# Fitting a minibinder to the helical face of an AraC family regulator

The binder covers a largely helical surface of an AraC family transcriptional regulator from the Chryseobacterium group. Nonpolar side chains line much of this surface, with charged and polar groups among them. The binder is a 64-residue, three-helix miniprotein that meets it mainly through its first and third helices.

Target sequence: MEHLFSVFCYQMAGIISKEDNSSMNQMSRQEEIVFIFLNDLANHHLTSRNVEFYAERQSITTRHFSSVVKSITGRSASQIIASIVINEAKIYLNSSKMPISEISAVLGFSDQYSFSHFFKKHMEISPNQYRAQFVK

Starting binder: SALAEAFRAFIRSPDGDTEPFEEFAREVHEAIENAPPGEISPEERREIERFLEFLKGLWVARNQ

All structures and binding changes here are computed from modelled interfaces, not measured. Each candidate is made from, and compared with, the reference: the best design so far, initially the starting binder. Edits always refer to binder residues.

## The first helix and its surroundings

The first candidate combines Leu3→Glu with Leu55→Ile, and predicted affinity is lower. In the reference, Leu3 lies against the target's Met12 and Ile15, while Leu55, on the third helix, meets target Leu38. The candidate has no reliable pose. A charge beside nonpolar groups or a β-branched residue in a helix could each be costly, and both edits are dropped.

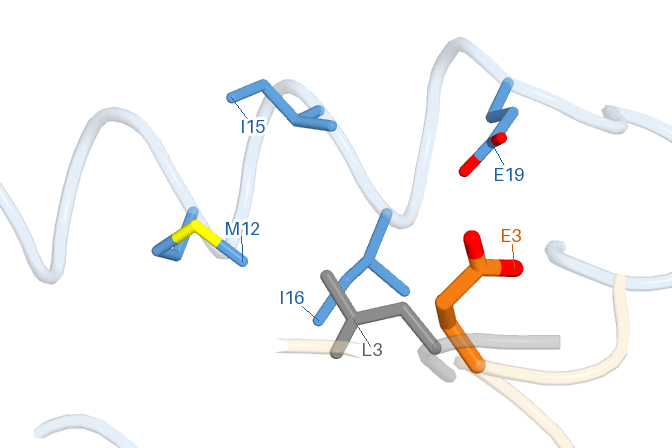
Leu3→Glu near target Met12, Ile15, Ile16 and Glu19, with the old side chain gray, the new one orange and target residues blue. The close-ups each come from a single predicted structure, whose polar contacts are dashed; a bond that most other predictions lack is treated as absent in the text.

With Phe7→Val, Glu47→Phe and Gln64→Leu, predicted affinity is much lower. Phe7 rests on the target's Glu31 and Phe35, whereas Glu47 and Gln64 only graze the target. Losing that aromatic ring is a plausible cause, but the edits come together and the candidate cannot be placed with confidence.

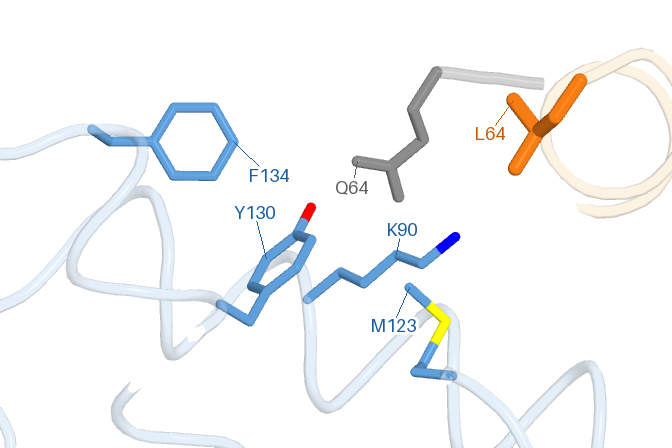
Gln64→Leu, laid onto the reference pose, near target Lys90, Met123, Tyr130 and Phe134.

Pairing Arg8→Asn with Ile11→Tyr also gives a much lower predicted affinity. Arg8 forms a salt bridge with target Glu31, and Ile11 fits against target Val34 and Ile72. Asparagine has no charge to offer, and tyrosine may be too bulky, though without a dependable pose neither idea can be checked.

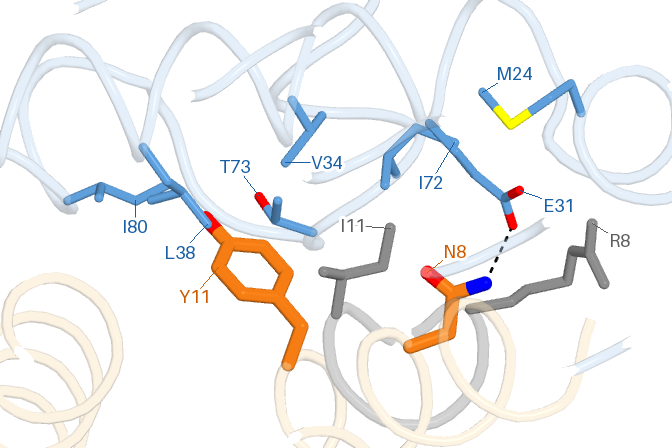
Ile11→Tyr and Arg8→Asn near target Glu31, Val34, Leu38 and Ile72.

Next comes Ala4→Ile, for which predicted affinity is higher. The alanine makes no lasting contact, but isoleucine reaches the target's Gln26 and Met27 in a neighboring loop. The larger nonpolar side chain probably buries surface that a methyl group leaves open. This candidate becomes the reference.

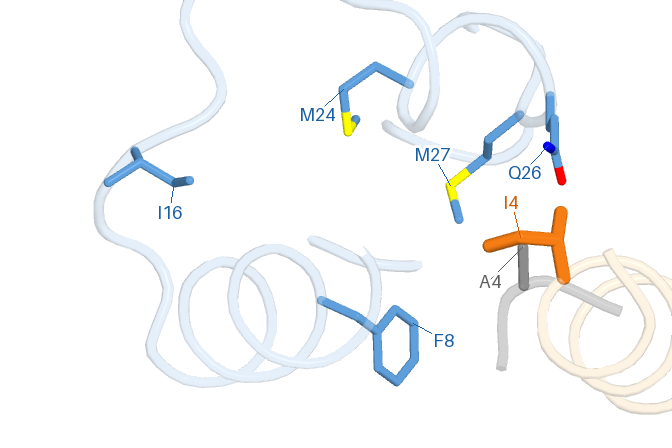
Ala4→Ile near target Ile16, Gln26 and Met27.

Ser1→Ala and Ser13→Gln together bring a lower predicted affinity. Neither loop serine holds a steady contact in this comparison. Ala1 just brushes target Glu19 and Asn25, and Gln13 stays unengaged, so the contacts do not explain the decline. Both serines stay.

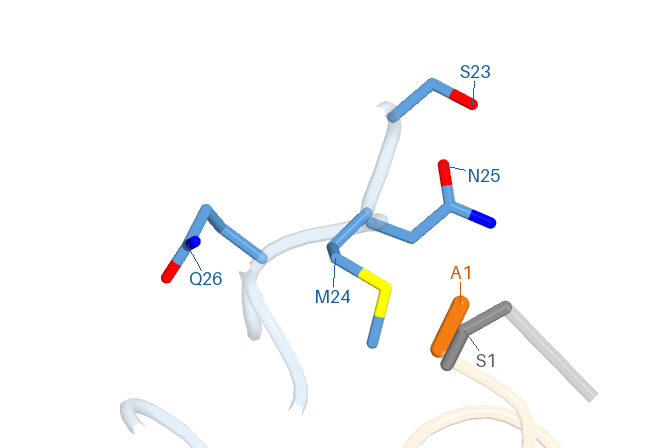
Ser1→Ala near target Ser23, Met24, Asn25 and Gln26.

For Leu3→Trp with Phe7→Ser, predicted affinity is again lower. Leu3, now only skimming target Phe8, gives way to a tryptophan that touches target Met12, Ile16 and Met27 and hydrogen-bonds to the Met12 backbone. Ser7 keeps the phenylalanine's contact with target Phe35 but loses Met27, and the binder shifts. New contacts at one position evidently do not guarantee a better interface overall.

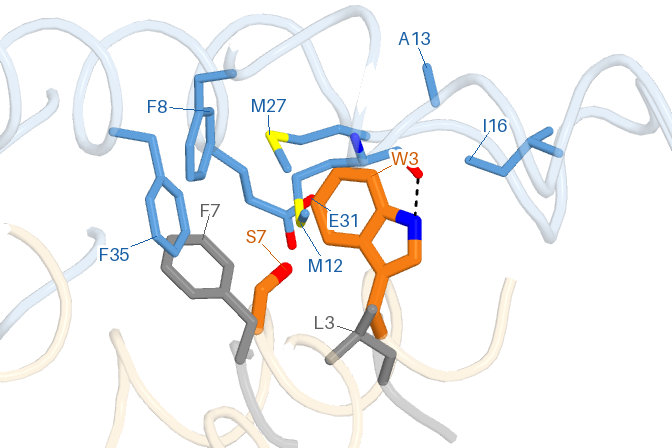
Leu3→Trp and Phe7→Ser near target Met12, Ile16, Met27 and Phe35.

## The third helix and outlying positions

A candidate carrying Val28→Thr, Gly57→Leu and Ala61→Gly has higher predicted affinity. Gly57, on the third helix, offers only a backbone hydrogen bond to target Asn87. Leucine keeps that bond and adds packing against target Ile84, Asn87, Glu88 and Ile91, and it also suits a helix better than glycine does. Position 28 has no steady contact before or after, and position 61 remains marginal. Leu57 is thus the likeliest contributor, although it is not tested alone. All three edits enter the reference.

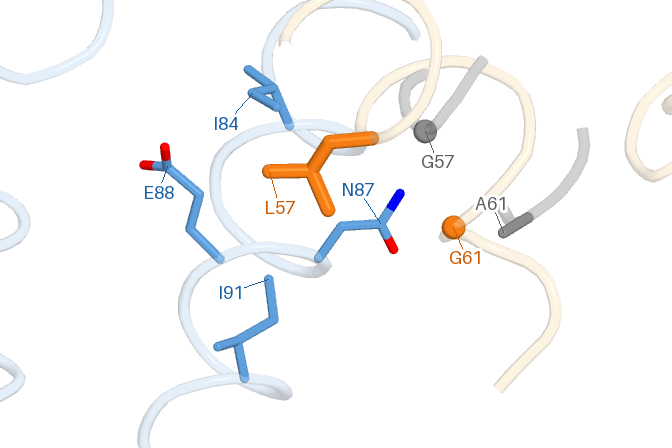
Gly57→Leu and Ala61→Gly near target Ile84, Asn87, Glu88 and Ile91.

Glu39→Leu with Arg50→Lys leaves predicted affinity about the same. In the loop before the third helix, Glu39 grazes target Tyr10, and its replacement grazes target Gln11, Ile15 and Lys18. Neither side chain at position 50 engages the target. The reference stands.

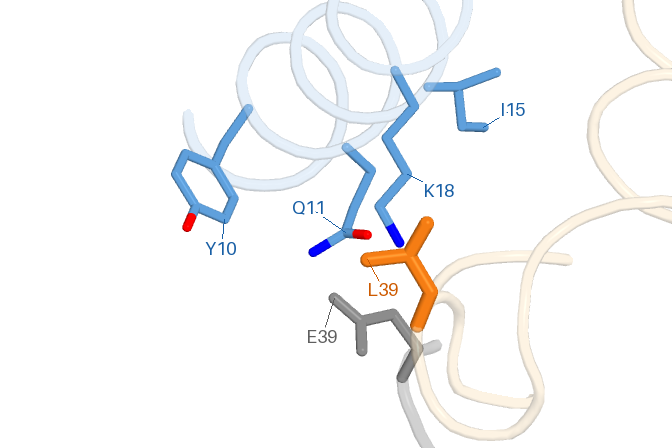
Glu39→Leu near target Tyr10, Gln11, Ile15 and Lys18.

On its own, Arg50→Lys yields essentially unchanged predicted affinity. The swap preserves a positive charge at a position with no stable target contact, so there is probably little to gain or lose. Arginine is retained.

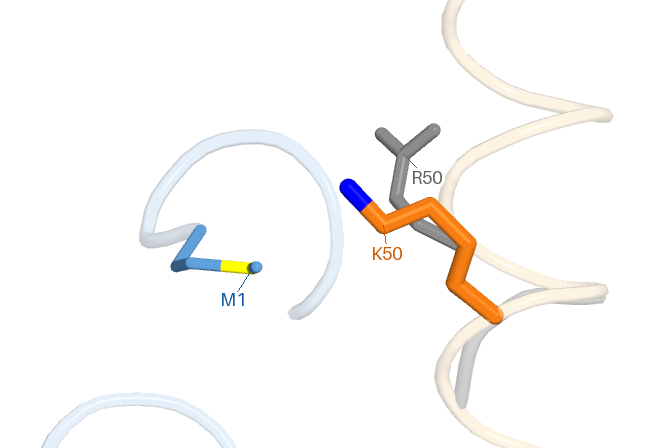
Arg50→Lys with target Met1.

When the edit is Phe54→Ala, predicted affinity is much lower. The ring spans the target's Leu41, Ala42, His45 and Ile84, while alanine scarcely reaches Ala42. The pose shifts, and binder Leu57 parts from target Ile84 and Glu88. This suggests that the ring both fills a hydrophobic patch and seats the helix for its neighbors.

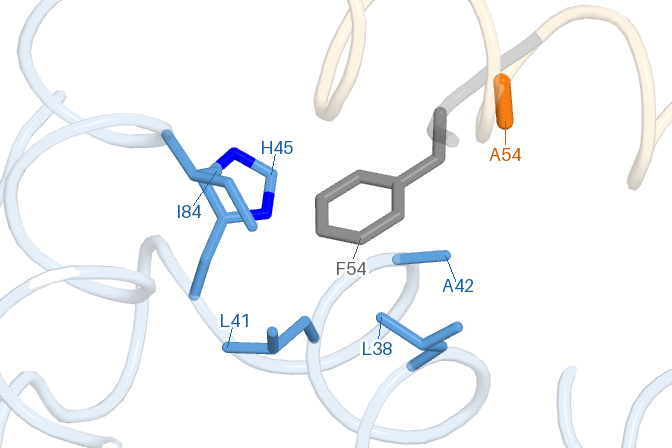
Phe54→Ala near target Leu41, Ala42, His45 and Ile84.

## The middle of the interface and the loops

Ser1→Tyr plus Ile11→Met results in much lower predicted affinity. Position 1 trades a backbone hydrogen bond to target Gln26 for packing on target Met24 and Asn25. Met11 keeps the isoleucine's partners, target Val34 and Ile72, and adds Glu31, while binder Arg12 loses touch with Ile72. A flexible methionine may fit less snugly, but these contacts do not clearly account for so large a drop.

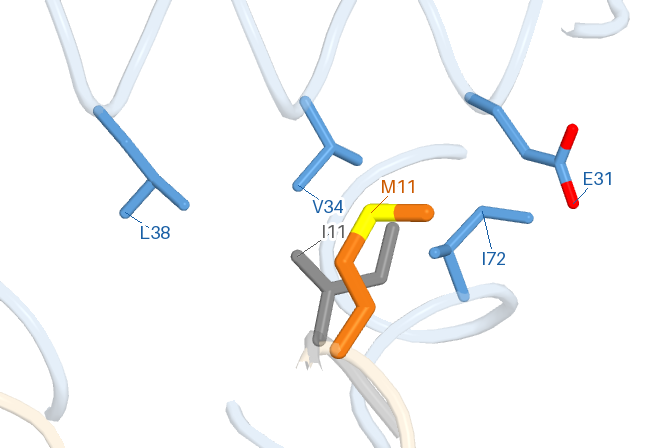
Ile11→Met near target Glu31, Val34, Leu38 and Ile72.

Tested alone, Glu39→Leu keeps predicted affinity about level. A glancing contact with target Tyr10 becomes a glancing contact with target Gln11. The leucine appears too peripheral to bury much surface, and it is not adopted.

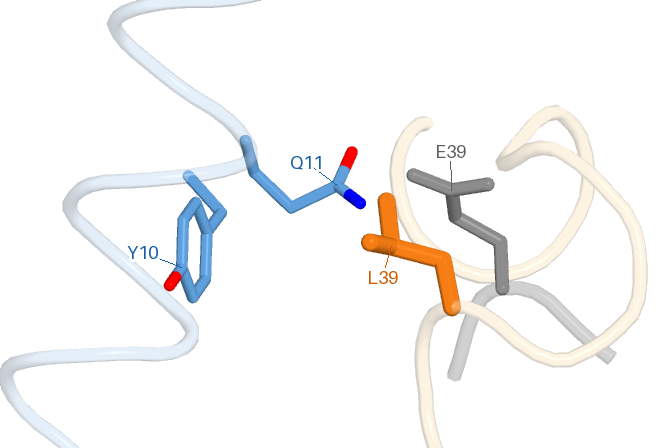
Glu39→Leu near target Tyr10 and Gln11.

The edit Phe51→Gln makes predicted affinity much lower. In the reference, this third-helix ring nestles among target Leu4, Phe35, Leu38 and Asn39. The candidate has no trustworthy pose, but a polar amide is probably a poor substitute in such a hydrophobic site.

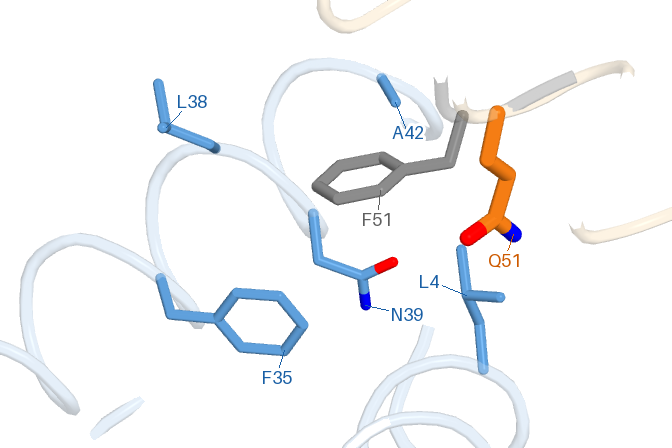
Phe51→Gln, laid onto the reference pose, near target Leu4, Phe35, Leu38, Asn39 and Ala42.

With Arg62→Pro and Asn63→Pro in the binder's tail, predicted affinity is higher. Arg62 sits close to target Arg75, a pairing of like charges. Pro62 instead lies against target Asn87, Lys90 and Ile91, while position 63 remains free of steady contacts. Added packing, less repulsion and a stiffer tail could all contribute, and the two edits cannot be separated. Both are carried into the new reference.

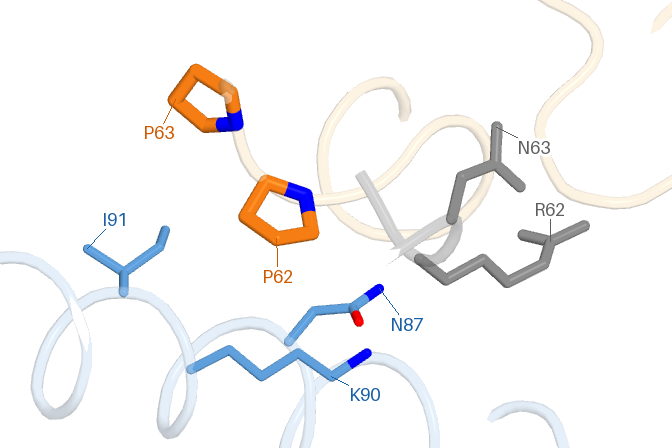
Arg62→Pro and Asn63→Pro near target Asn87, Lys90 and Ile91, with the old binder laid onto the new pose.

Combining Glu5→Asp, Asn34→Asp and Phe54→Ala gives much lower predicted affinity. Positions 5 and 34 have no steady target partner in either form. Ala54 again gives up the ring's hold on target Leu41, His45 and Ile84, and binder Leu57 loses its hydrogen bond to target Asn87. Since Phe54→Ala alone causes a large predicted loss, it probably explains this one too.

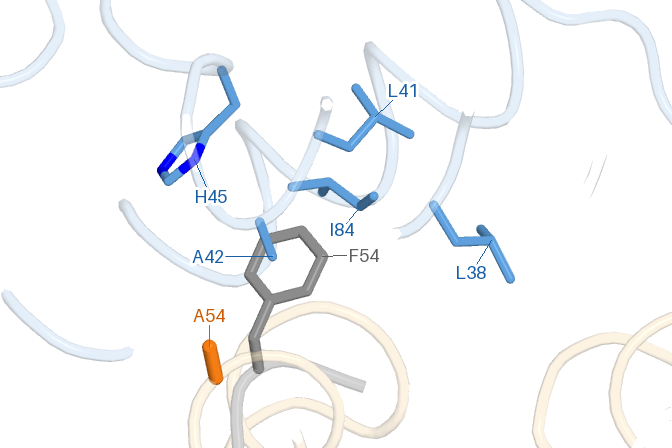
Phe54→Ala near target Leu38, Leu41, Ala42, His45 and Ile84.

Applied to the proline-bearing reference, Glu39→Leu shows no appreciable change in predicted affinity. The glutamate only skims target Ile15, and leucine finds no lasting partner. This loop position seems indifferent to the swap, so Glu39 stays.

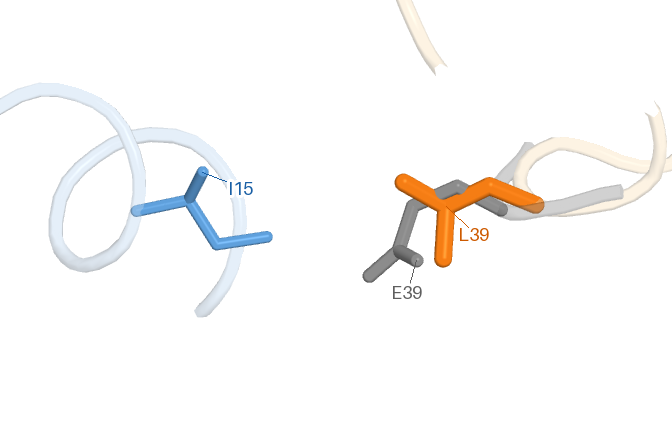
Glu39→Leu near target Ile15.

## Where polar and nonpolar contacts meet

For Arg8→Phe, predicted affinity is much lower. The ring packs against target Met27, Glu31 and Ile72, but cannot replace the arginine's salt bridge to Glu31. Nearby, binder Phe7 loses target Met27, and binder Ile11 loses target Val34. Together with the earlier candidate containing Asn8, this suggests that the position needs its positive charge.

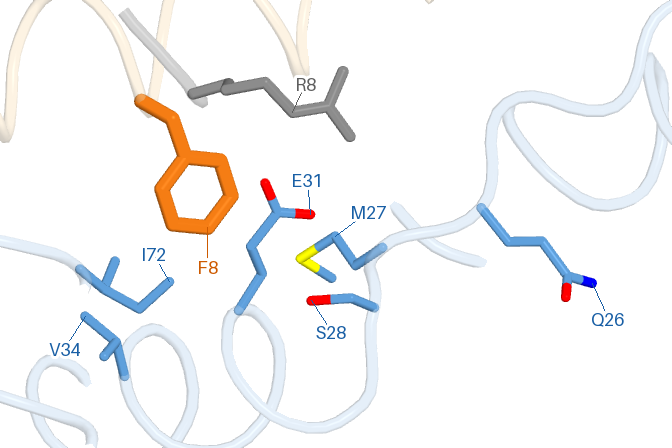
Arg8→Phe near target Met27, Glu31, Val34 and Ile72.

Leu58→Asn likewise leads to much lower predicted affinity. The third-helix leucine covers target Ile80, Ser83 and Ile84. Asparagine keeps only Ile84 and gains a hydrogen bond to target Asn87, while binder Leu57 loses its own bond to that residue. The new polar contact apparently cannot repay the lost hydrophobic packing.

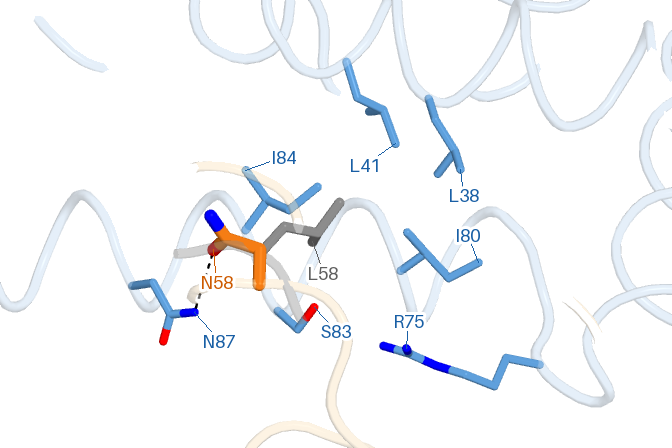
Leu58→Asn near target Ile80, Ser83, Ile84 and Asn87.

## What this surface asks of a binder

The best design overall carries Ala4→Ile, Val28→Thr, Gly57→Leu, Ala61→Gly, Arg62→Pro and Asn63→Pro. Its predicted affinity is much higher than that of the starting binder, and its interface is modelled with confidence.

Final binder: SALIEAFRAFIRSPDGDTEPFEEFARETHEAIENAPPGEISPEERREIERFLEFLKLLWVGPPQ

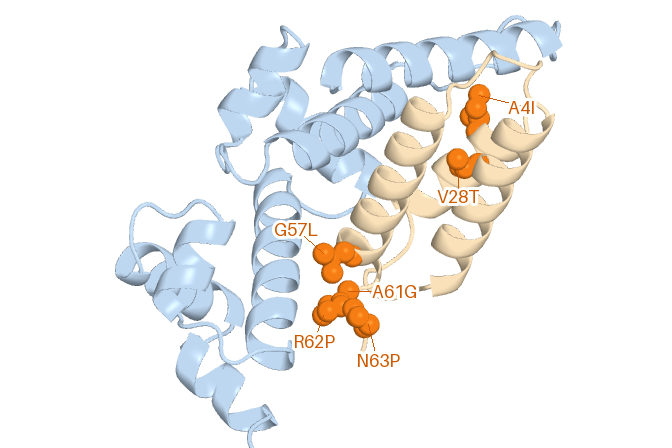
The final complex, with the target pale blue, the binder pale orange and side chains that differ from the start shown as orange spheres.

The predictions favor a hydrophobic stripe along the binder's third helix. They call for large aromatic rings at position 51, against target Phe35 and Leu38, and at position 54, against target Leu41, Ala42, His45 and Ile84. Leucine suits position 58, beside target Ile80 and Ile84.

On the first helix, they favor arginine at position 8, opposite target Glu31, and isoleucine at position 4, reaching target Met27. Phe7 and Ile11 also look worth keeping, though they are only changed alongside other edits. Binder Arg12 and Asp15 form further salt bridges, to target Glu31 and Arg75 respectively, but their value is untested.

The predicted gains come with nonpolar side chains that extend the interface at its edges: Ile4 and, with less certain individual credit, Leu57 and Pro62 near target Asn87 and Ile91. The swaps tried at positions 39 and 50 offer little. The predictions argue against shrinking Phe54, putting polar amides at positions 51 or 58, or trading the Arg8 salt bridge for extra packing.